The target is an AlpA family phage regulatory protein from Acidobacteriota.

Target sequence: MDMDEITGKTSIKSVQQTADVKVRAKLRLGEVERLIKKYRIIVPCLSRQTLQSMCEDGTFETAGSRPTRLGWLVYEDSFWKWARGMEINL

Starting minibinder sequence: SPYYQAYLKPKPVGDKVVLVVVFIKQKHPPKKNYTEDEWREGNKIVRFRVEIKEKNGKPIAKITAKSEKETIIKTVEVEPGGKVIVEIPI

The predicted pose of the binder on its target:
């Protein structure tokens, strides 16, 4: 299975066809950092401490209210919602 | 009093660069009170600097954008989660 589009390929339409299963992809903070850098969402990239604070204050919606053994797990849809909020209606 | 750091998102739009400045709350005072970035495409360069200083207990940001054509300076009070837009011809 190609990794280039697995995220989000359980697309809205696919999820609706399997309506009883709701799966939300999750990102570790290292993955969040890499996405911010890759797409230059904002510059400079947020520090790990700032990313942690954004999980704690609810800017990112996370799996659970506390970090796991792998750290915080940010729902990917929440990350992209935040990222789209960085765009401007020009 | 909360601490803030500025983050930048420059975007070319036609014959201008539009800079979005985002202020993100920090738990600890940042090591430096400014953020700099450069947008470059070919021979065209725009330099950005955002400096945050406290005046009368309020965080005030001075946003500077400099192209070959002009320098633009905008001063604003920092708002939590606030976005400020500066446009500069290139």
């Amino acid at each position: 299975m190609d990794m280039d589009e697995i995220t989000g390929k359980t697309s809205i339409k696919s999820v609706q066809q399997t309506a009883d299963v709701k799966v939300r992809a999750k990102l570790r903070l290292g993955e969040v950092e890499r996405l911010i850098k890759k797409y230059r969402i904002i510059v400079p990239c947020l520090s790990r401490q700032t990313l942690q604070s954004m999980c704690e204050d609810g800017t990112f919606e996370t799996a659970g209210s506390r970090p796991t053994r792998l750290g915080w797990l940010v729902y990917e849809d929440s990350f992209w919602k935040w990222a789209r909020g960085m765009e401007i209606n020009l | 009093s909360p601490y803030y750091q500025a983050y930048l998102k420059p975007k070319p739009v036609g014959d201008k660069v539009v800079l979005v400045v985002v202020f993100i709350k920090q738990k600890h005072p940042p090591k430096k009170n400014y953020t700099e970035d450069e947008w470059r495409e070919g021979n065209k360069i725009v330099r950005f600097r955002v400096e945050i200083k406290e005046k009368n207990g309020k965080p005030i940001a001075k946003i500077t954008a400099k192209s070959e054509k002009e320098t633009i300076i905008k001063t604003v009070e920092v708002e939590p989660g606030g976005k400020v837009i500066v446009e500069i011809p290139i």

All structures here are models, and every effect on binding is a computed estimate that no experiment has tested.

Trial 1. Computed for K83S: much weaker binding to the target. Binder Lys83, on strand 7, hydrogen-bonds to the backbone of target Gly85. Serine is probably too short to reach it, and the variant has no reliable bound pose. The starting design remains the parent, the best design so far, on which each swap is made.

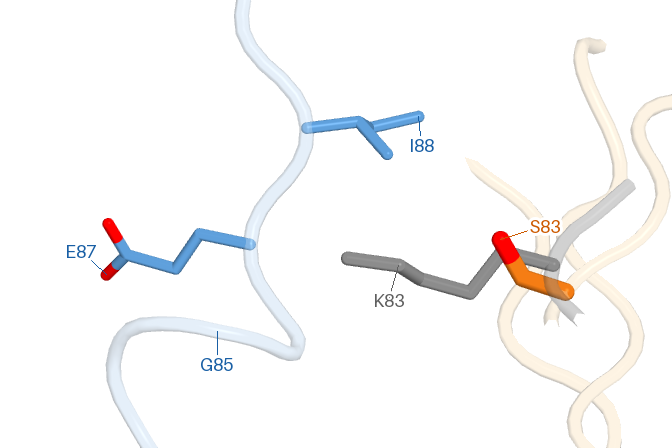
K83S beside target Gly85, Glu87 and Ile88, with the old side chain in gray, the new one in orange and target residues in blue. Each close-up shows one of several predicted models, with close polar atoms joined by dashes; only those that persist from model to model count as bonds in the text.

Trial 2. The T35K variant is predicted to be a weaker binder than the parent. Binder Thr35, on strand 3, only grazes target Val43 and Pro44, and with lysine there the binder's placement becomes uncertain. A long, charged side chain may fit poorly beside these nonpolar residues. The swap is dropped.

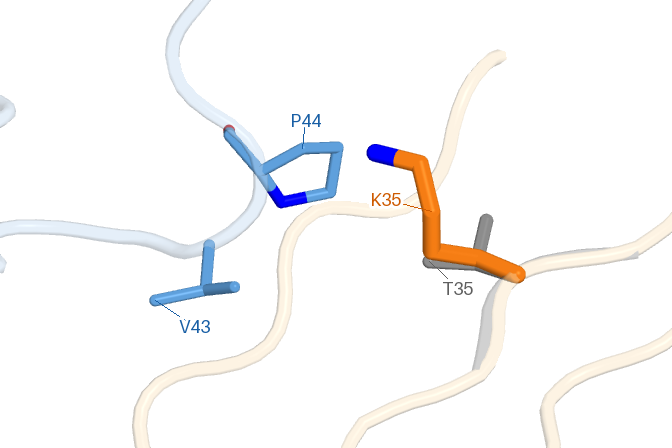
T35K, laid onto the parent's pose, with target Val43 and Pro44.

Trial 3. When K62V goes into the binder, predicted affinity falls. Binder Lys62, on strand 5, has no consistent contact with the target, and the valine variant cannot be placed with confidence. The contacts do not explain this loss. Lys62 stays.

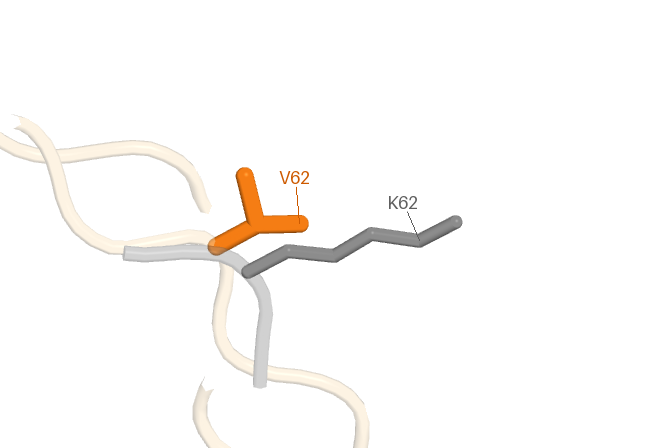
K62V, with no target residue near enough to draw.

Trial 4. In the presence of Q26L, modeled binding appears greatly diminished. Binder Gln26, on strand 2, hydrogen-bonds to Thr50 in a target helix. Leucine has similar bulk but no amide to make that bond, which may be why the variant lacks a convincing pose. The parent is unchanged.

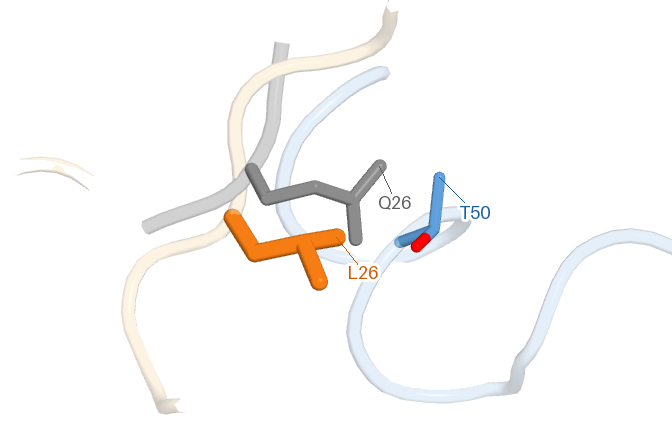
Q26L next to target Thr50.

Trial 5. Computed for Y7P: far weaker binding. Binder Tyr7, on strand 1, rests against the nonpolar target loop residues Ile42, Pro44 and Leu46. The variant gives no dependable complex, plausibly because this patch needs the broad aromatic ring. Proline also lacks a backbone NH and could distort the strand. Tyr7 is kept.

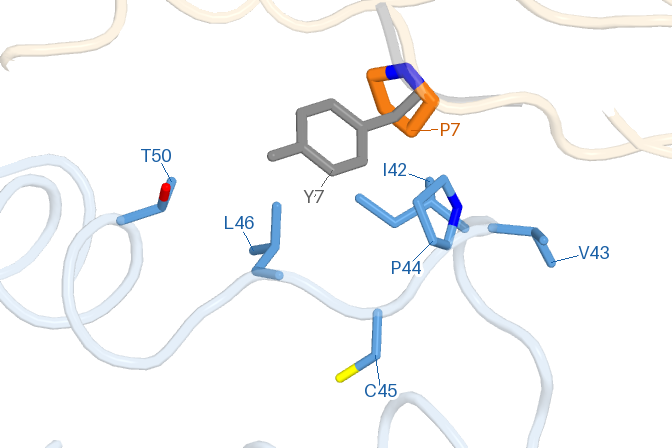
Y7P, overlaid on the parent's pose, with target Ile42, Val43, Pro44, Cys45, Leu46 and Thr50.

Trial 6. The V13L variant is about level with the parent in predicted binding. Binder Val13, on strand 1, packs against target Leu90, whereas leucine only brushes it. The larger side chain gains nothing, and the looser contact seems to cost little. The swap is not carried forward.

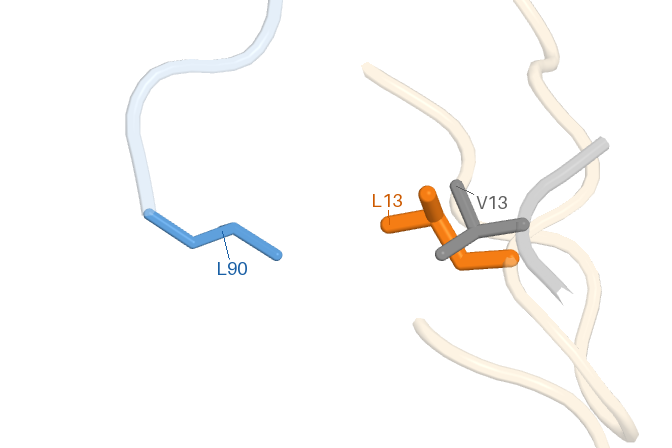
V13L alongside target Leu90.

Trial 7. With T35I in the binder, computed affinity falls steeply. The light touch of binder Thr35 on target Val43 and Pro44 gives way to an unresolved pose. Isoleucine is uncharged and branched like threonine, so charge cannot explain both swaps tried here. Added bulk or the missing hydroxyl could. Thr35 remains.

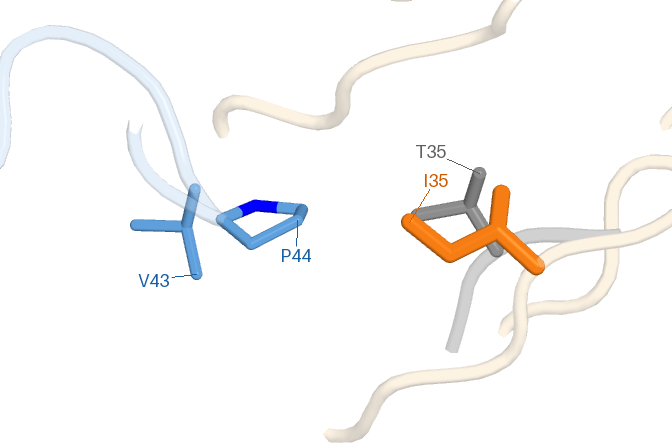
T35I near target Val43 and Pro44.

Trial 8. In the presence of K9R, predicted binding appears enhanced. Binder Lys9, on strand 1, hydrogen-bonds to the backbone of target Ile41, packs against Ile41 and Met86, and forms a salt bridge with Glu87. Arginine does all the same things, so no new contact accounts for the gain. Its longer reach and flat guanidinium group may serve those partners with better geometry. This variant becomes the parent.

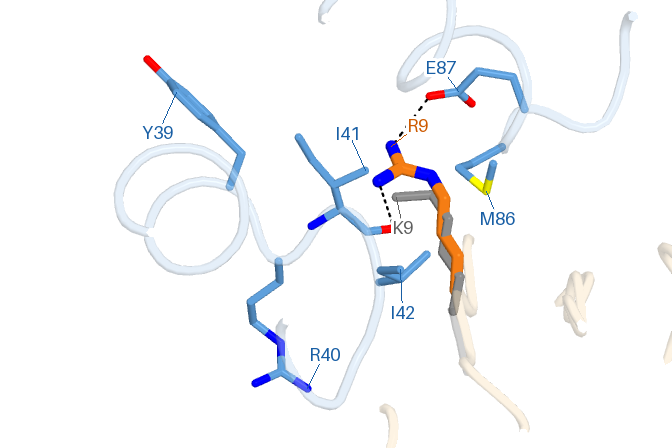
K9R among target Tyr39, Arg40, Ile41, Ile42, Met86 and Glu87.

Trial 9. Computed for V20I: essentially unaltered binding. Binder Val20, on strand 2, lies against target Ile88. Isoleucine meets target Glu87 instead, and binder Val18 also loses its contact with Ile88. The extra carbon seems to rearrange the packing without improving it, and the parent keeps valine.

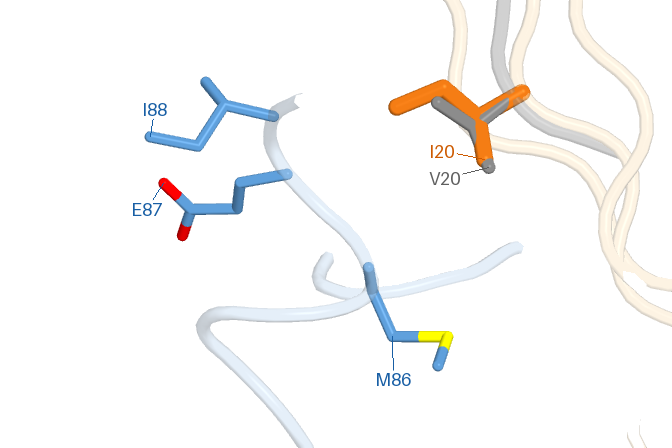
V20I with target Met86, Glu87 and Ile88.

Trial 10. The Y7N variant is expected to be a far weaker binder than the parent. Small, polar asparagine replaces the ring that covers target Ile42, Pro44 and Leu46, and no trustworthy pose results. Since asparagine retains its backbone NH, lost packing is the simplest explanation shared with the proline swap. Binder Tyr7 stays.

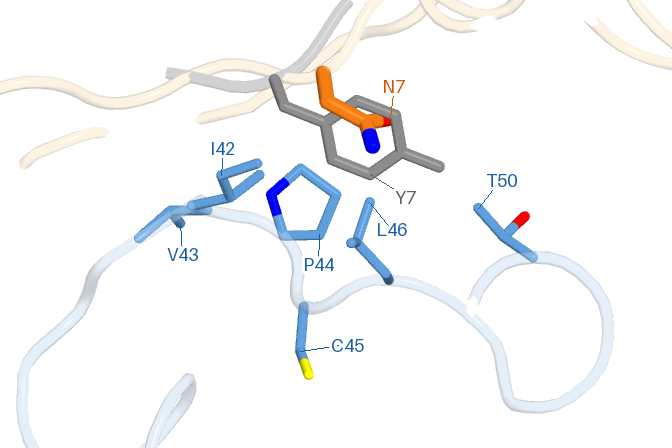
Y7N facing target Ile42 through Leu46, and Thr50.

Trial 11. When H28L is put into the binder, predicted affinity roughly holds. Binder His28 sits in a loop and makes only glancing contact with target Gln49, as does leucine. Side chain chemistry appears to matter little here in this parent. The swap is set aside.

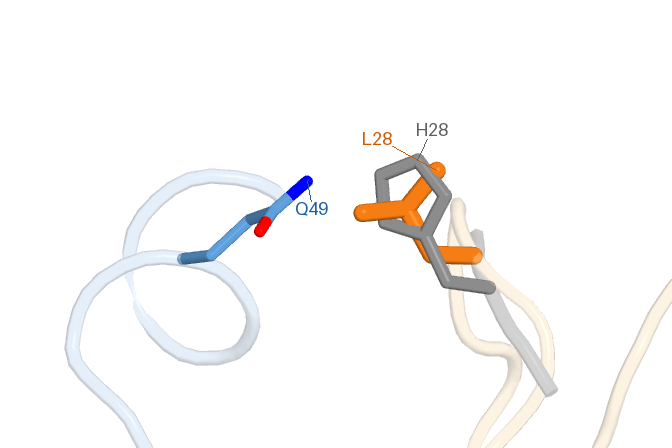
H28L beside target Gln49.

Trial 12. In the presence of P10H, modeled binding appears stronger. Neither proline nor histidine at this strand 1 position keeps a steady hold on the target, so direct contacts offer no explanation. Removing proline restores a backbone NH and might let the strand carrying binder Tyr7, Leu8 and Arg9 sit more favorably. The parent now carries K9R and P10H.

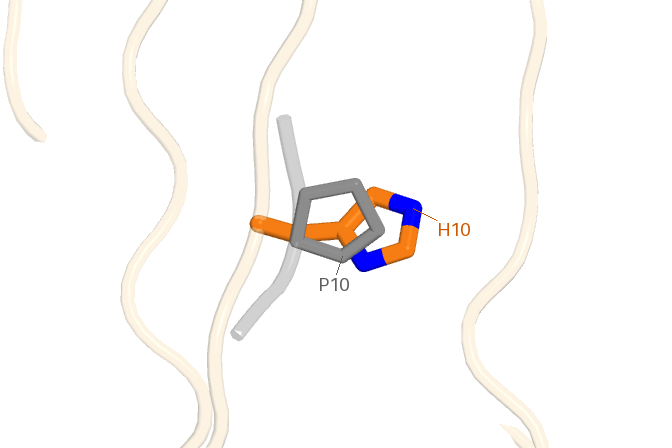
P10H, with no target residue within drawing range.

Trial 13. Computed for R9L: much weaker binding. In the current parent, binder Arg9 hydrogen-bonds to the backbone of target Arg40 and Ile41, leans on Met86 and pairs its charge with Glu87. Leucine packs against target Ile42, Met86 and Ile88 but makes none of the polar contacts. Nonpolar packing apparently cannot replace them, and Arg9 is retained.

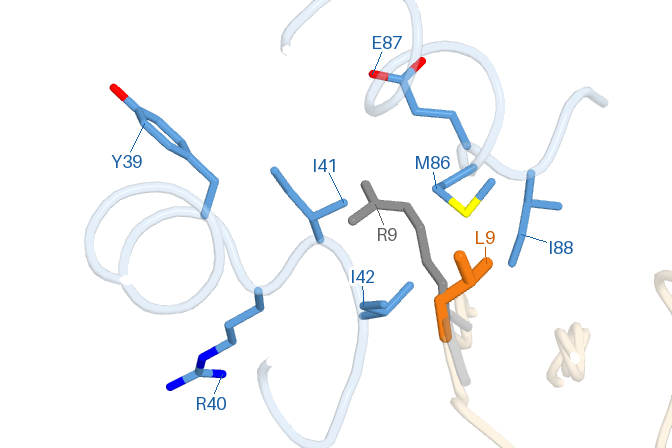
R9L amid target Tyr39 through Ile42 and Met86 through Ile88.

Trial 14. The K27F variant is predicted to bind far more weakly than the parent. Binder Lys27 reaches from a loop to form a salt bridge with Glu56 in a target helix. Phenylalanine cannot pair with that carboxylate, and the model finds no clear binding arrangement. This suggests that the charge pair helps position the binder. The swap is discarded.

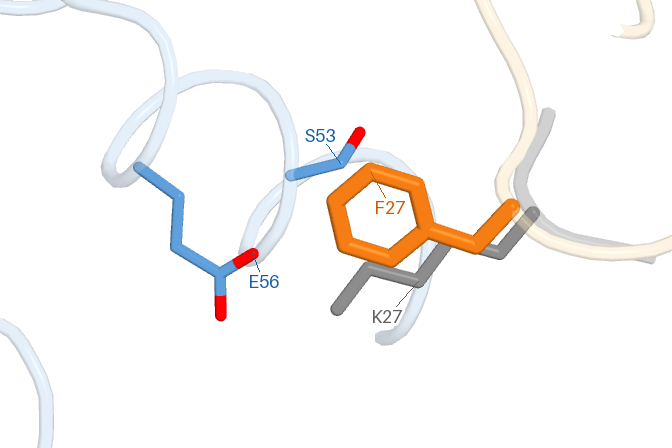
K27F with target Ser53 and Glu56.

Trial 15. With L8W in the binder, expected affinity drops sharply. Binder Leu8, on strand 1, shares a backbone-to-backbone hydrogen bond with target Val43. Tryptophan keeps it and adds packing against target Val43 and Pro44, while binder Ile24 picks up target Leu46. However, binder Arg9 loses its bond to the target Arg40 backbone, and binder Asp37 no longer packs against Val43. The large ring may gain its contacts at the expense of more useful ones. Leu8 stays.

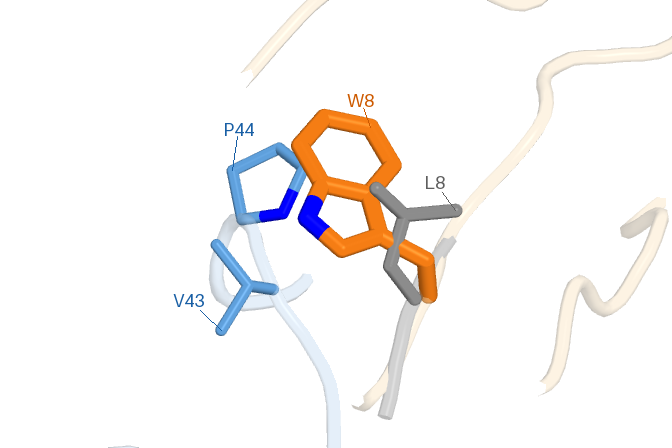
L8W next to target Val43 and Pro44.

Trial 16. In the presence of L8R, computed binding appears greatly diminished. Arginine preserves the main-chain bond to target Val43, adds a further bond to that backbone and packs against the residue. Binder Ile24 again reaches target Leu46. The losses seen with tryptophan recur, and binder Arg9 also comes away from target Met86. Similar results from such different side chains suggest that extra size here disturbs the neighbors. The parent stands.

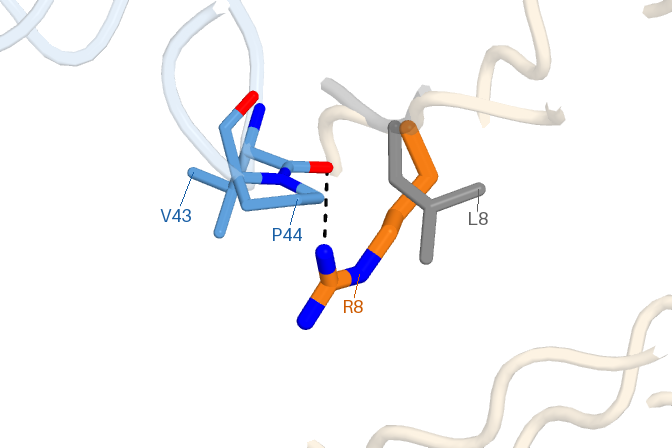
L8R next to target Val43 and Pro44.

Trial 17. Computed for Q26G: weaker binding. Glycine gives up the hydrogen bond from binder Gln26 to target Thr50 and leaves only a faint contact. Both swaps at this position remove the amide, which points to that bond as useful. Leucine may cost more because it also sets nonpolar bulk beside a polar partner. Gln26 is kept.

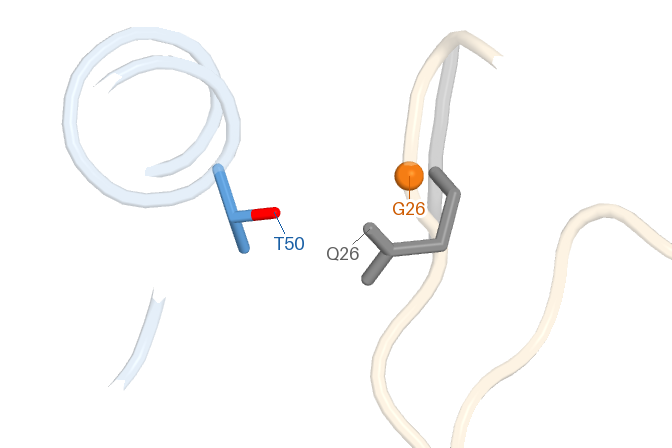
Q26G near target Thr50.

Trial 18. The T35W variant is modeled as a much weaker binder than the parent. A bulky indole replaces binder Thr35 at the edge of target Val43 and Pro44, and again no secure pose emerges. Lysine, isoleucine and tryptophan are all larger than threonine and all lack its hydroxyl. Either difference could matter, and the sparse contacts cannot tell them apart. The swap is dropped.

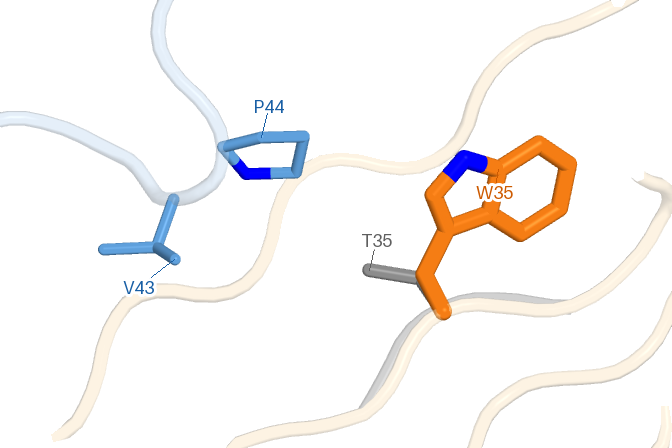
T35W, superimposed on the parent's pose, with target Val43 and Pro44.

Trial 19. When V20K goes into the binder, predicted affinity rises. Lysine keeps the contact that binder Val20 has with target Ile88, adds packing against Met86, and hydrogen-bonds to the backbone of Gly85 and Glu87. Binder Lys11 gains a bond to the target Ile88 backbone, although binder Arg9 loses its bond to target Arg40 and its packing against Met86. Lysine probably suits this spot because its hydrocarbon stem covers nonpolar side chains while its amine reaches backbone carbonyls. The swap is kept.

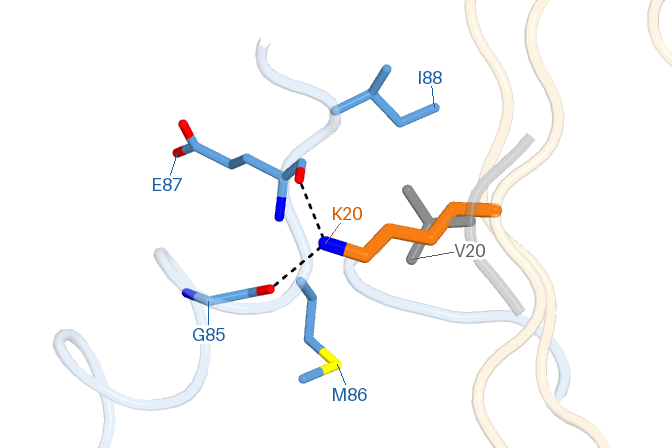
V20K with target Gly85, Met86, Glu87 and Ile88.

The best design of the series carries K9R, P10H and V20K. It is predicted to bind far better than the starting design, and its interface is modeled with confidence.

Final sequence: SPYYQAYLRHKPVGDKVVLKVVFIKQKHPPKKNYTEDEWREGNKIVRFRVEIKEKNGKPIAKITAKSEKETIIKTVEVEPGGKVIVEIPI

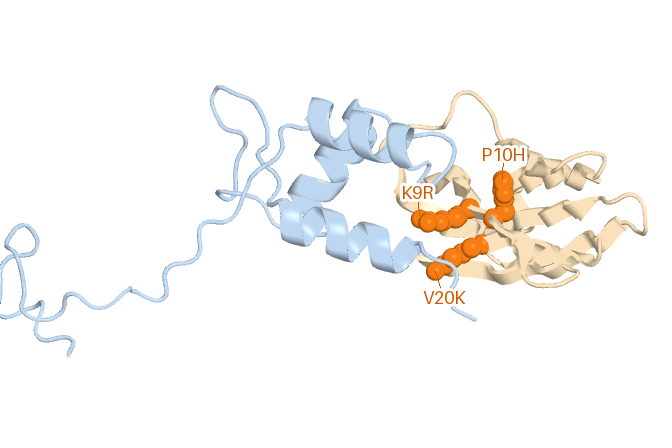
The whole final complex, with the target in pale blue, the binder in pale orange and the side chains that differ from the start as orange spheres.

The predictions favor a binder that combines nonpolar packing with hydrogen bonds to this target's exposed backbone. Along the target loop from Arg40 to Leu46, that means an aromatic ring at binder position 7 to cover Ile42, Pro44 and Leu46, and leucine at position 8, whose backbone pairs with Val43. Binder Asp37 adds a salt bridge to target Arg40. Binder position 9 needs a long, positive hydrogen-bond donor for the target Ile41 backbone, with arginine the best of those tried.

Along target Gly85 to Leu90, the models favor lysines at binder positions 20 and 83 to reach the backbone, joined by Lys11. Binder Val13, Val18 and Val22 cover the nonpolar target side chains there. On the target's helical surface, binder Gln26 supplies a polar partner for Thr50, and binder Lys27 a positive charge for Glu56. Binder His28 bonds to target Gln49 in the final model, although leucine does about as well in an earlier parent. Away from direct contact, histidine is preferred to proline at binder position 10, and lysine to valine at 62.

The predictions argue against removing the ring at binder position 7, stripping the polar or charged groups from positions 9, 26, 27 and 83, or putting larger residues at 8 and 35. Extra contact at one position can still lower predicted affinity when the neighboring residues lose theirs.